A Minibinder for a Corynebacterium HTH RpiR-Type Protein

The target is an HTH rpiR-type domain-containing protein from Corynebacterium, possibly just one domain of it, and the binder has 87 residues. All structures and effects on binding described here are estimates from computation, and none has been measured.

Target sequence: MSYSITEQINAKFPTLSQAEKDAARCLLNSYPWVGLKTVQHFAVQANVSSATIVRFVQTMGFKGFKQFQSALMKEVSERDASPLSQAGDDFPSLANDRVEQTLNHSAEAFLRGIESTFKYAKKDDIEKVITLLSDQKHRIVSHGGTFSWVLAQHFVAQLSLFRGNQLAAPLSDLALIELISQTSADDIWVFFDFRRYSPRSERIARLVKEKGALVILTTDRWMSPISSYSDATLVTRVEAFGPSDTLVPAFALIEAICECVSREIGKTGIQYLEAFEILRKELS

Starting design: GFPPLSADIVRRQYEIIKRLAKQGKSDQQIRDALYLFLKREYPDKKVYIVLRRNKDGTFDLAVLLKGKDAGNDDPDAIYGPHHFDVN

Predicted structure:
Amino acid sequence: MSYSITEQINAKFPTLSQAEKDAARCLLNSYPWVGLKTVQHFAVQANVSSATIVRFVQTMGFKGFKQFQSALMKEVSERDASPLSQAGDDFPSLANDRVEQTLNHSAEAFLRGIESTFKYAKKDDIEKVITLLSDQKHRIVSHGGTFSWVLAQHFVAQLSLFRGNQLAAPLSDLALIELISQTSADDIWVFFDFRRYSPRSERIARLVKEKGALVILTTDRWMSPISSYSDATLVTRVEAFGPSDTLVPAFALIEAICECVSREIGKTGIQYLEAFEILRKELS
Amino acid sequence: GFPPLSADIVRRQYEIIKRLAKQGKSDQQIRDALYLFLKREYPDKKVYIVLRRNKDGTFDLAVLLKGKDAGNDDPDAIYGPHHFDVN
Repeated sequence: MSYSITEQINAKFPTLSQAEKDAARCLLNSYPWVGLKTVQHFAVQANVSSATIVRFVQTMGFKGFKQFQSALMKEVSERDASPLSQAGDDFPSLANDRVEQTLNHSAEAFLRGIESTFKYAKKDDIEKVITLLSDQKHRIVSHGGTFSWVLAQHFVAQLSLFRGNQLAAPLSDLALIELISQTSADDIWVFFDFRRYSPRSERIARLVKEKGALVILTTDRWMSPISSYSDATLVTRVEAFGPSDTLVPAFALIEAICECVSREIGKTGIQYLEAFEILRKELS
Repeated sequence: GFPPLSADIVRRQYEIIKRLAKQGKSDQQIRDALYLFLKREYPDKKVYIVLRRNKDGTFDLAVLLKGKDAGNDDPDAIYGPHHFDVN
């Protein structure tokens, strides 16, 4: 599994020629649509030659413009996939599988998703997340939409064993509005947002970023729009054996990150852990 | 060369988009309907679609049809983007 086309462009951007940078910016600003039109249309819109467009896609690793377009189509279609389209050609086969086969295939898909998530994790983003979460001066607010809110709550519960000053963003609009209004530069907001991305979560991310908060995003490889506001982004696999997406790799990554934070706090400040244990003993 | 999408197929795509948009269906519901339609018309192909609803209420649709077991990854059946004015 590889990085998205957008991620590949961003990674190679500093080394592109000026004309290729113009093509890349044009594609990113009109993504994916300018890339799906003719080479001539793309060249005109980017104010470069058609030869530059061809060189740009070759620099990105494609044999030519048509292969690039096919990859772009496939990627965006998969980003926008529903359970119906995710089942695709395999749906009748899935309906016929015996329970044992279904369980085995699911387990294999989960294991591959976890392995890929950890293999492709960006070291710089991981290190930044661990550093930010280990700094106990920050309040941590954890937010997830309809299906990812369980990740947000799980994250807070995991952190609570090793640090204080965190909460899951409330479901109540009134409580959420109050929390947003009180947000400041002392806050880190952690968002969990996966395809087919929540416009509400994006609005919240914009608002808290405007108030000076740091933003951490956990998302899939097609990248939530919240990434435009994020200070660090974690990417996890969401593909499962069946037509529905899975949060299993995200749960695995979050638990591993919490282990790293626990170890980091243990090296630099153990007073909270000692106070926590004193209180725990009082309540047992 | 590849056979182009016929004018009949494009007209039927237009009718699907127009009907569902007037019914207030979501972009995902429209994508699903288009997927099912194309899968019925091209059962031996992998179907990839990209759909955009524009601010003026019009739509753009691009379609990629790939052979299932071609393996050679010659993605030659890219159609569109086609603009649909359903107003």

The starting design lays three strands against a largely helical surface. Binder V50, A62, L64 and P81 cover a hydrophobic patch formed by target W33, L36, M73 and V76. Binder R52 and D60 flank target W33, binder I78 rests on target Q69 and S70, and the backbone of binder I49 hydrogen-bonds to target S77. Alongside, the binder's second helix follows the target from D80 to D89, with a hydrogen bond from binder D32 to target S82. Binder K39 and K68 both form salt bridges with target D89.

Each step makes one swap in the baseline, the best design so far, and is judged against it.

1. With K to Y at position 66, in the second strand, the binder is predicted to hold the target less tightly than the baseline. The lysine only grazes target S70, whereas the tyrosine lies against target K74, and binder I78 shifts from target Q69 toward M73. The ring finds a partner, but perhaps at the cost of disturbing its neighbours. K66 stays.

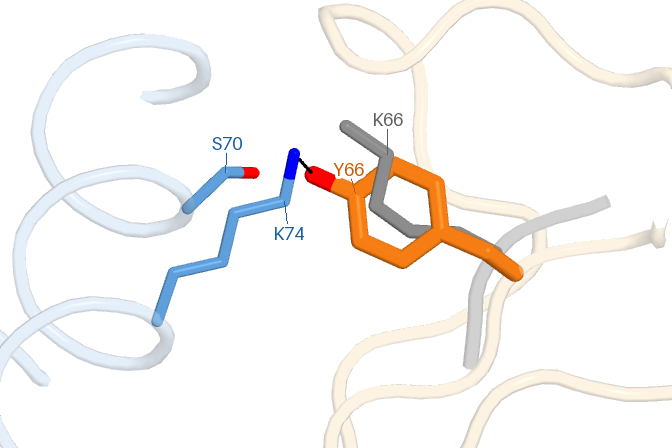
K to Y at position 66 near target S70 and K74, with the old side chain gray, the new one orange and target residues blue. Only one of the repeated predictions is pictured each time, with dashes for its possible hydrogen bonds; some don't hold up in repeat predictions, and the text doesn't count them.

2. Given D to A at position 60, also in the second strand, the binder is expected to bind less readily. Alanine still meets target W33, while binder D76 takes over from I78 at target S70. The aspartate's polar end may supply something that a methyl group cannot, and the swap is dropped.

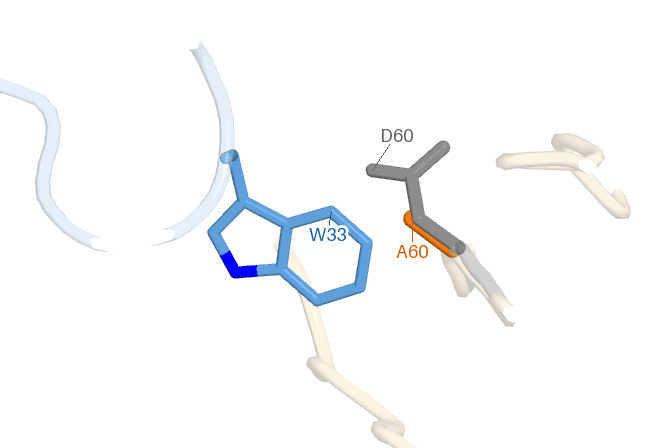
D to A at position 60, beside target W33.

3. The computed verdict on V to R at position 50 is greatly reduced binding. The valine, in the first strand, nestles among target W33, L36, M73 and V76. With arginine, the complex cannot be modelled reliably, so its contacts are unknown. A long, charged side chain probably fits poorly in this nonpolar pocket, and valine remains.

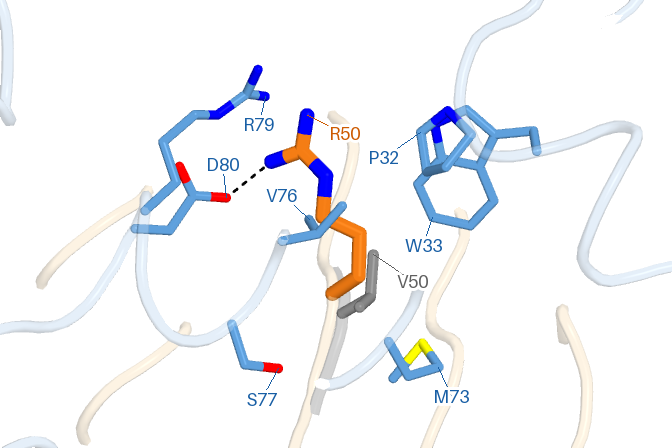
V to R at position 50, with target W33, M73, V76, S77 and nearby residues.

4. With P to A at position 75, predicted engagement of the target is essentially unchanged. This loop proline just brushes target K66 and Q67, and alanine makes no lasting contact. Hydrogen bonds appear from binder Q28 to target R196 and from the backbone of binder D76 to target K66, without a net benefit. The baseline keeps its proline.

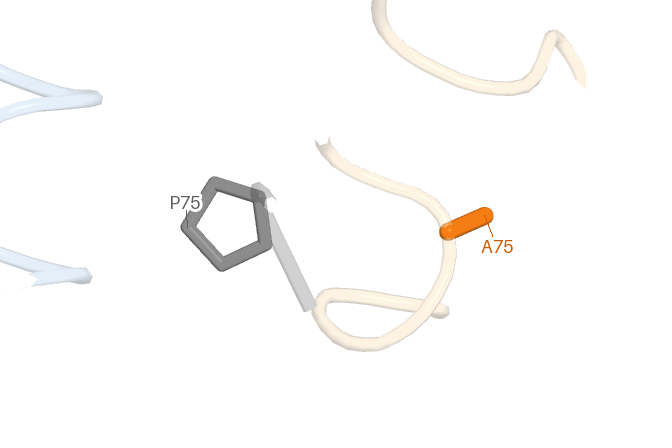
P to A at position 75, with the old binder laid onto the new pose and no target residue close enough to draw.

5. Under D to G at position 60, modelled affinity goes down. Glycine hardly reaches target W33, binder I78 leaves target S70, and binder P81 leaves target L36. A new salt bridge between binder R52 and target D80 does not compensate. As with alanine, removing the carboxylate seems costly, and glycine may also loosen the strand. D60 stays.

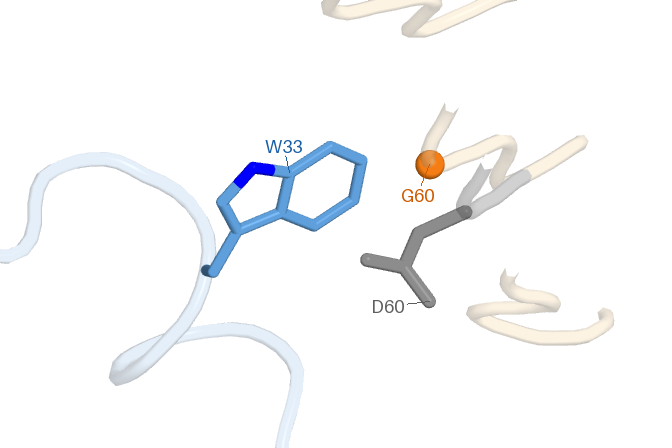
D to G at position 60, next to target W33.

6. Once I to L at position 78 is introduced, the predicted interaction strengthens. This third-strand residue keeps its contact with target Q69 but trades S70 for M73. Leucine is the same size as isoleucine and branches farther from the backbone, which plausibly lets it reach the methionine, a better partner for a hydrocarbon than serine. This variant becomes the baseline.

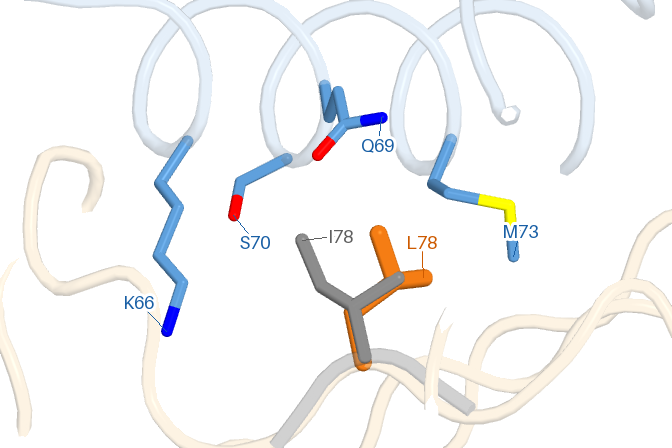
I to L at position 78, among target K66, Q69, S70 and M73.

7. The variant with D to M at position 60 is predicted to bind far less tightly than the baseline. Methionine lies against target W33 just as aspartate does, so the contacts do not explain the loss. Since alanine and glycine also fall short, the position may need a short, polar or acidic side chain. Aspartate is retained.

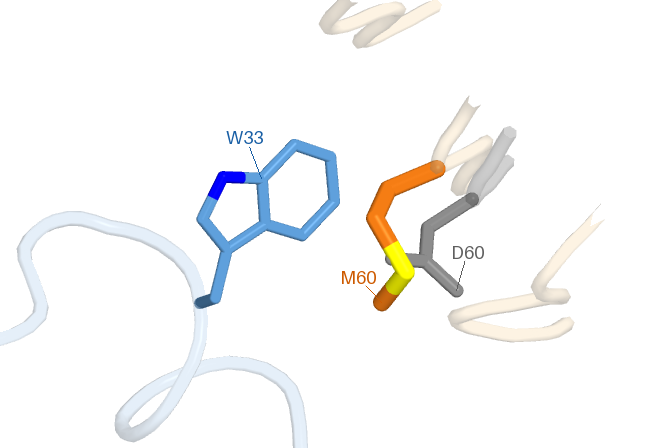
D to M at position 60, alongside target W33.

8. Carrying Y to L at position 35, in the second helix, the binder is expected to bind much as before. Leucine takes the tyrosine's place against target S85. Binder V50 regains a contact with target L36, while binder L36 parts from target L84 and binder P81 from target K37. The aromatic ring appears dispensable, but the swap brings no gain and is not kept.

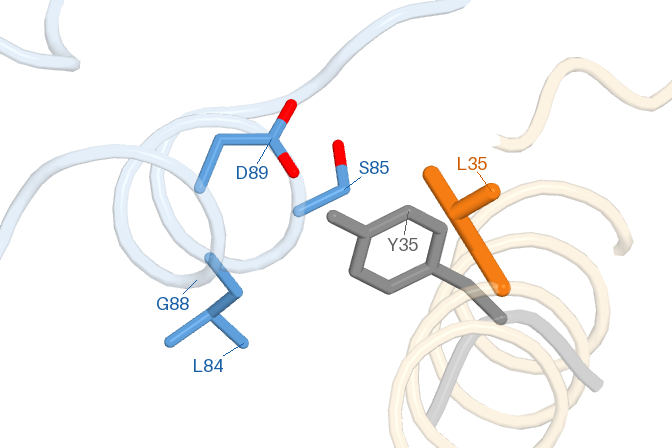
Y to L at position 35, with target L84, S85, G88 and D89.

9. For V to M at position 50, the prediction is sharply reduced binding. The baseline valine sits against target W33, M73 and V76, but the methionine variant yields no trustworthy arrangement of the two proteins. Methionine is uncharged, so charge alone cannot account for both this result and the arginine one. Length is a likelier shared cause, and valine stays.

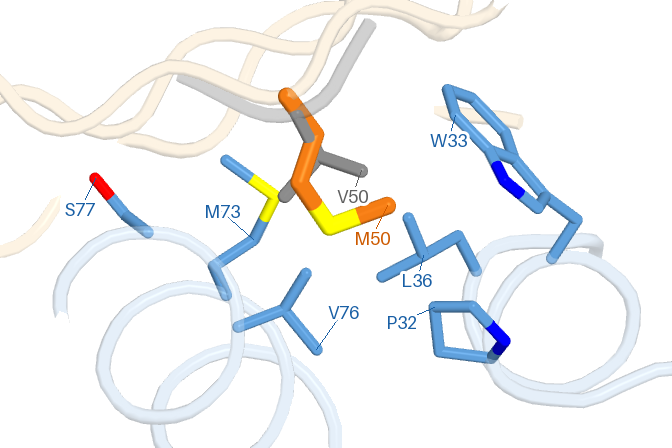
V to M at position 50, with target W33, L36, M73, V76 and their neighbours.

10. With V to I at position 50, computed engagement of the target wanes. Isoleucine preserves the valine's branching and meets the same target residues, W33, M73 and V76. Even one extra carbon carries a cost, though a smaller one than arginine or methionine does. Together these results suggest a pocket that valine already fills, and the baseline stands.

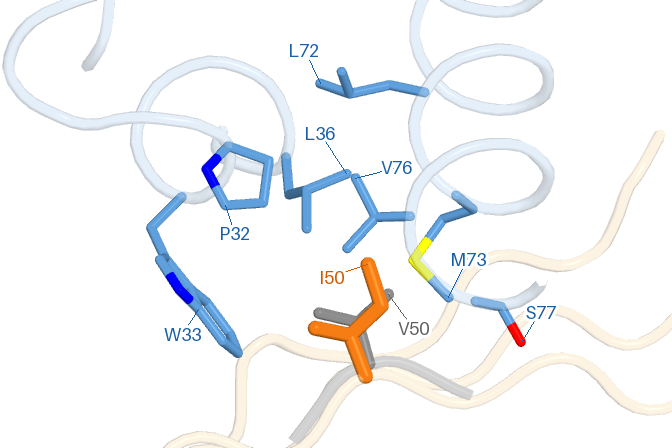
I in place of V at position 50, among target W33, L36, M73, V76 and adjacent residues.

11. Under P to F at position 81, in the third strand, predicted affinity goes up. Phenylalanine meets the same target W33, L36 and K37 as proline, probably covering more of their nonpolar surface with its broad ring. The packing around it also shifts: binder V50 adds target L36 and S77, binder A62 adds target L36, and binder L78 lets go of target Q69 and M73. The new baseline carries both L78 and F81.

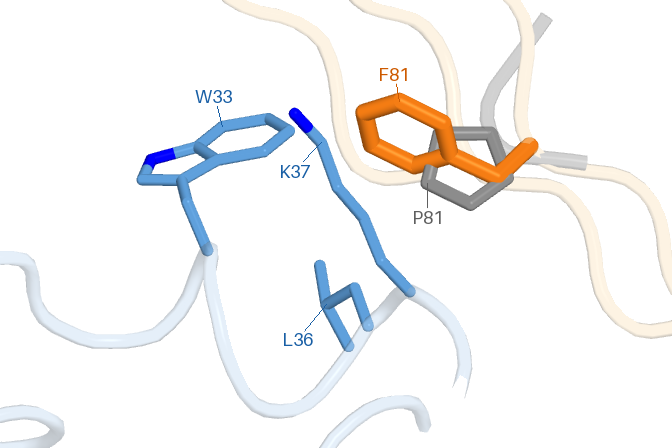
P to F at position 81, against target W33, L36 and K37.

12. Once I to Q at position 49 is made, the modelled interaction weakens. The backbone hydrogen bond to target S77 survives, since it needs no particular side chain, but binder R31 loses touch with target D80. Isoleucine favors strands and may brace the binder's own fold, which would make the loss indirect. I49 is kept.

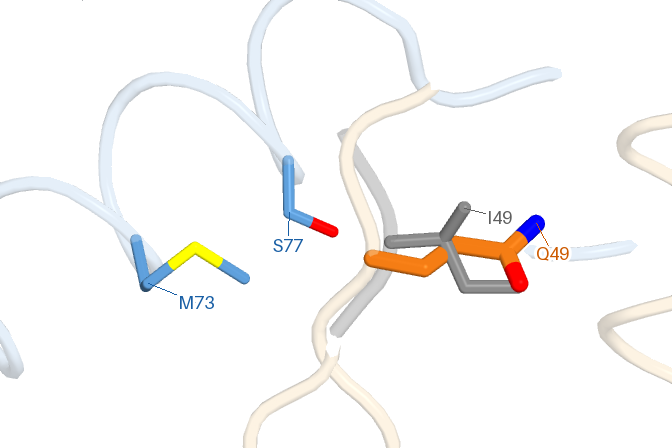
I to Q at position 49, near target M73 and S77.

13. The variant with F to N at position 2 is predicted to bind about as tightly as the baseline. In this loop near the start of the chain, phenylalanine leans on target K66. Asparagine keeps the contact and adds a hydrogen bond to that lysine, perhaps just offsetting the lost ring. The swap is not adopted.

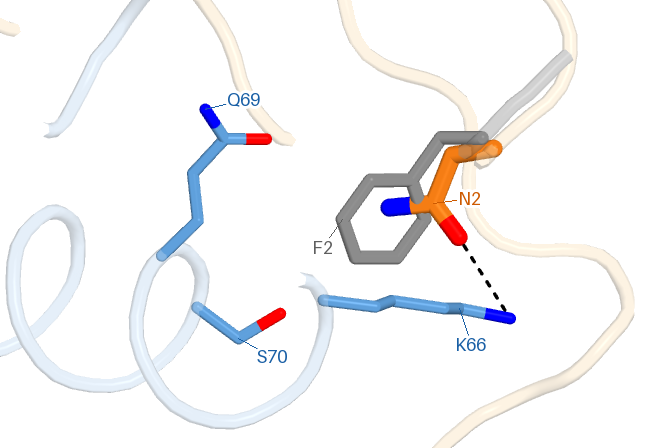
F to N at position 2, with target K66, Q69 and S70.

14. With A to E at position 62, the binder is expected to bind far less readily. The alanine, in the second strand, tucks against target L36 and M73, and glutamate leaves the binding geometry too uncertain to describe. A larger side chain, a buried charge or both could be responsible. Alanine remains.

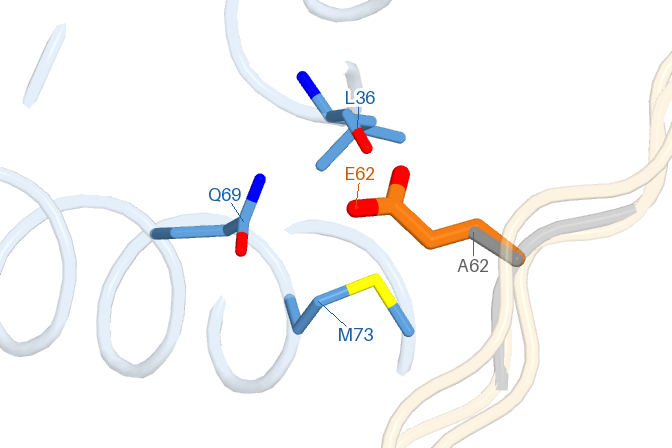
A to E at position 62, with the variant laid onto the earlier design's pose near target L36, Q69 and M73.

15. The computed verdict on K to Y at position 68 is essentially unchanged binding. In the current baseline this loop lysine rests against target D89, whereas tyrosine only skims G88 and D89. Losing a positive charge beside the aspartate seems to cost little, perhaps because water competes for such contacts at the rim. K68 stays.

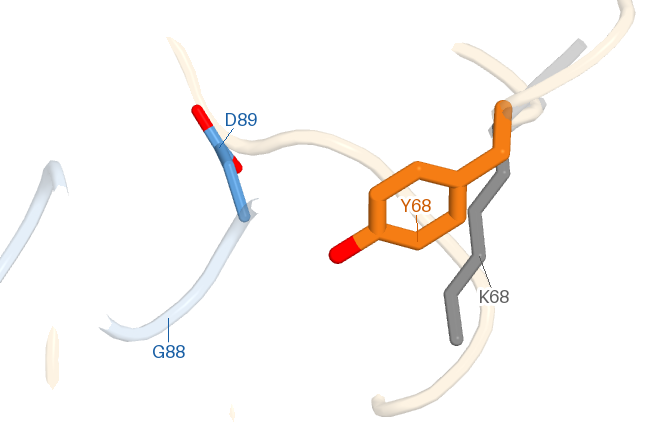
K to Y at position 68, near target G88 and D89.

16. With K to R at position 39, in the second helix, predicted engagement holds steady. The lysine's salt bridge to target D89 gives way to an arginine that lies against D89 and hydrogen-bonds to the backbone of target G88. One polar interaction apparently substitutes for another, and the baseline keeps its lysine.

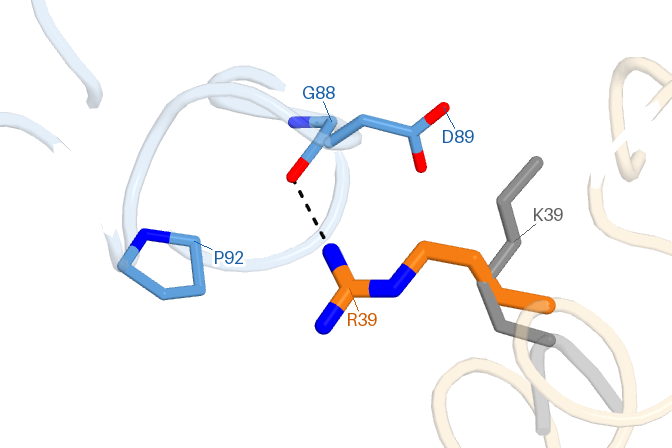
K to R at position 39, with target G88, D89 and P92.

The best design overall carries two swaps, I to L at position 78 and P to F at position 81. It is predicted to bind far better than the starting design, and its interface is modelled with confidence.

Final design: GFPPLSADIVRRQYEIIKRLAKQGKSDQQIRDALYLFLKREYPDKKVYIVLRRNKDGTFDLAVLLKGKDAGNDDPDALYGFHHFDVN

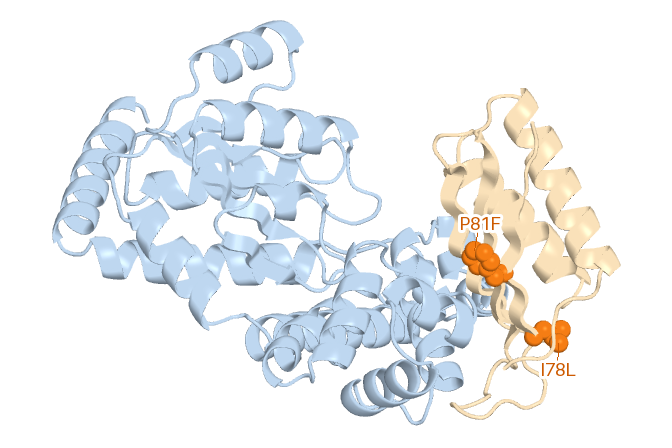
The whole final complex, with the target pale blue, the binder pale orange and the side chains that differ from the start as orange spheres.

For this target, the predictions favor a close fit over the hydrophobic patch of W33, L36, M73 and V76. The binder does best with valine at position 50, alanine retained at 62, and phenylalanine at 81 against target W33, L36 and K37. Leucine is preferred to isoleucine at 78, although it no longer has a steady target contact in the final complex. There, binder Y79 lies against target Q69 and M73 and hydrogen-bonds to the backbone of target L36.

Around that core, the predictions favor aspartate at binder position 60 and isoleucine at 49, for reasons the contacts only partly reveal. Binder D32 and L36 hold the target's S82 to L84 stretch, though neither is tested by a swap. Binder positions 2, 35, 39, 68 and 75 each tolerate the one alternative tried, and extra hydrogen bonds in those variants bring no predicted gain.

The changes to avoid are a side chain larger than valine at binder position 50, glutamate at 62, and methionine, alanine or glycine at 60. Glutamine at 49 and tyrosine at 66 are also disfavored. Added hydrophobic bulk is predicted to help at 81 and to hurt at 50, so each side chain should be sized to its own part of the patch.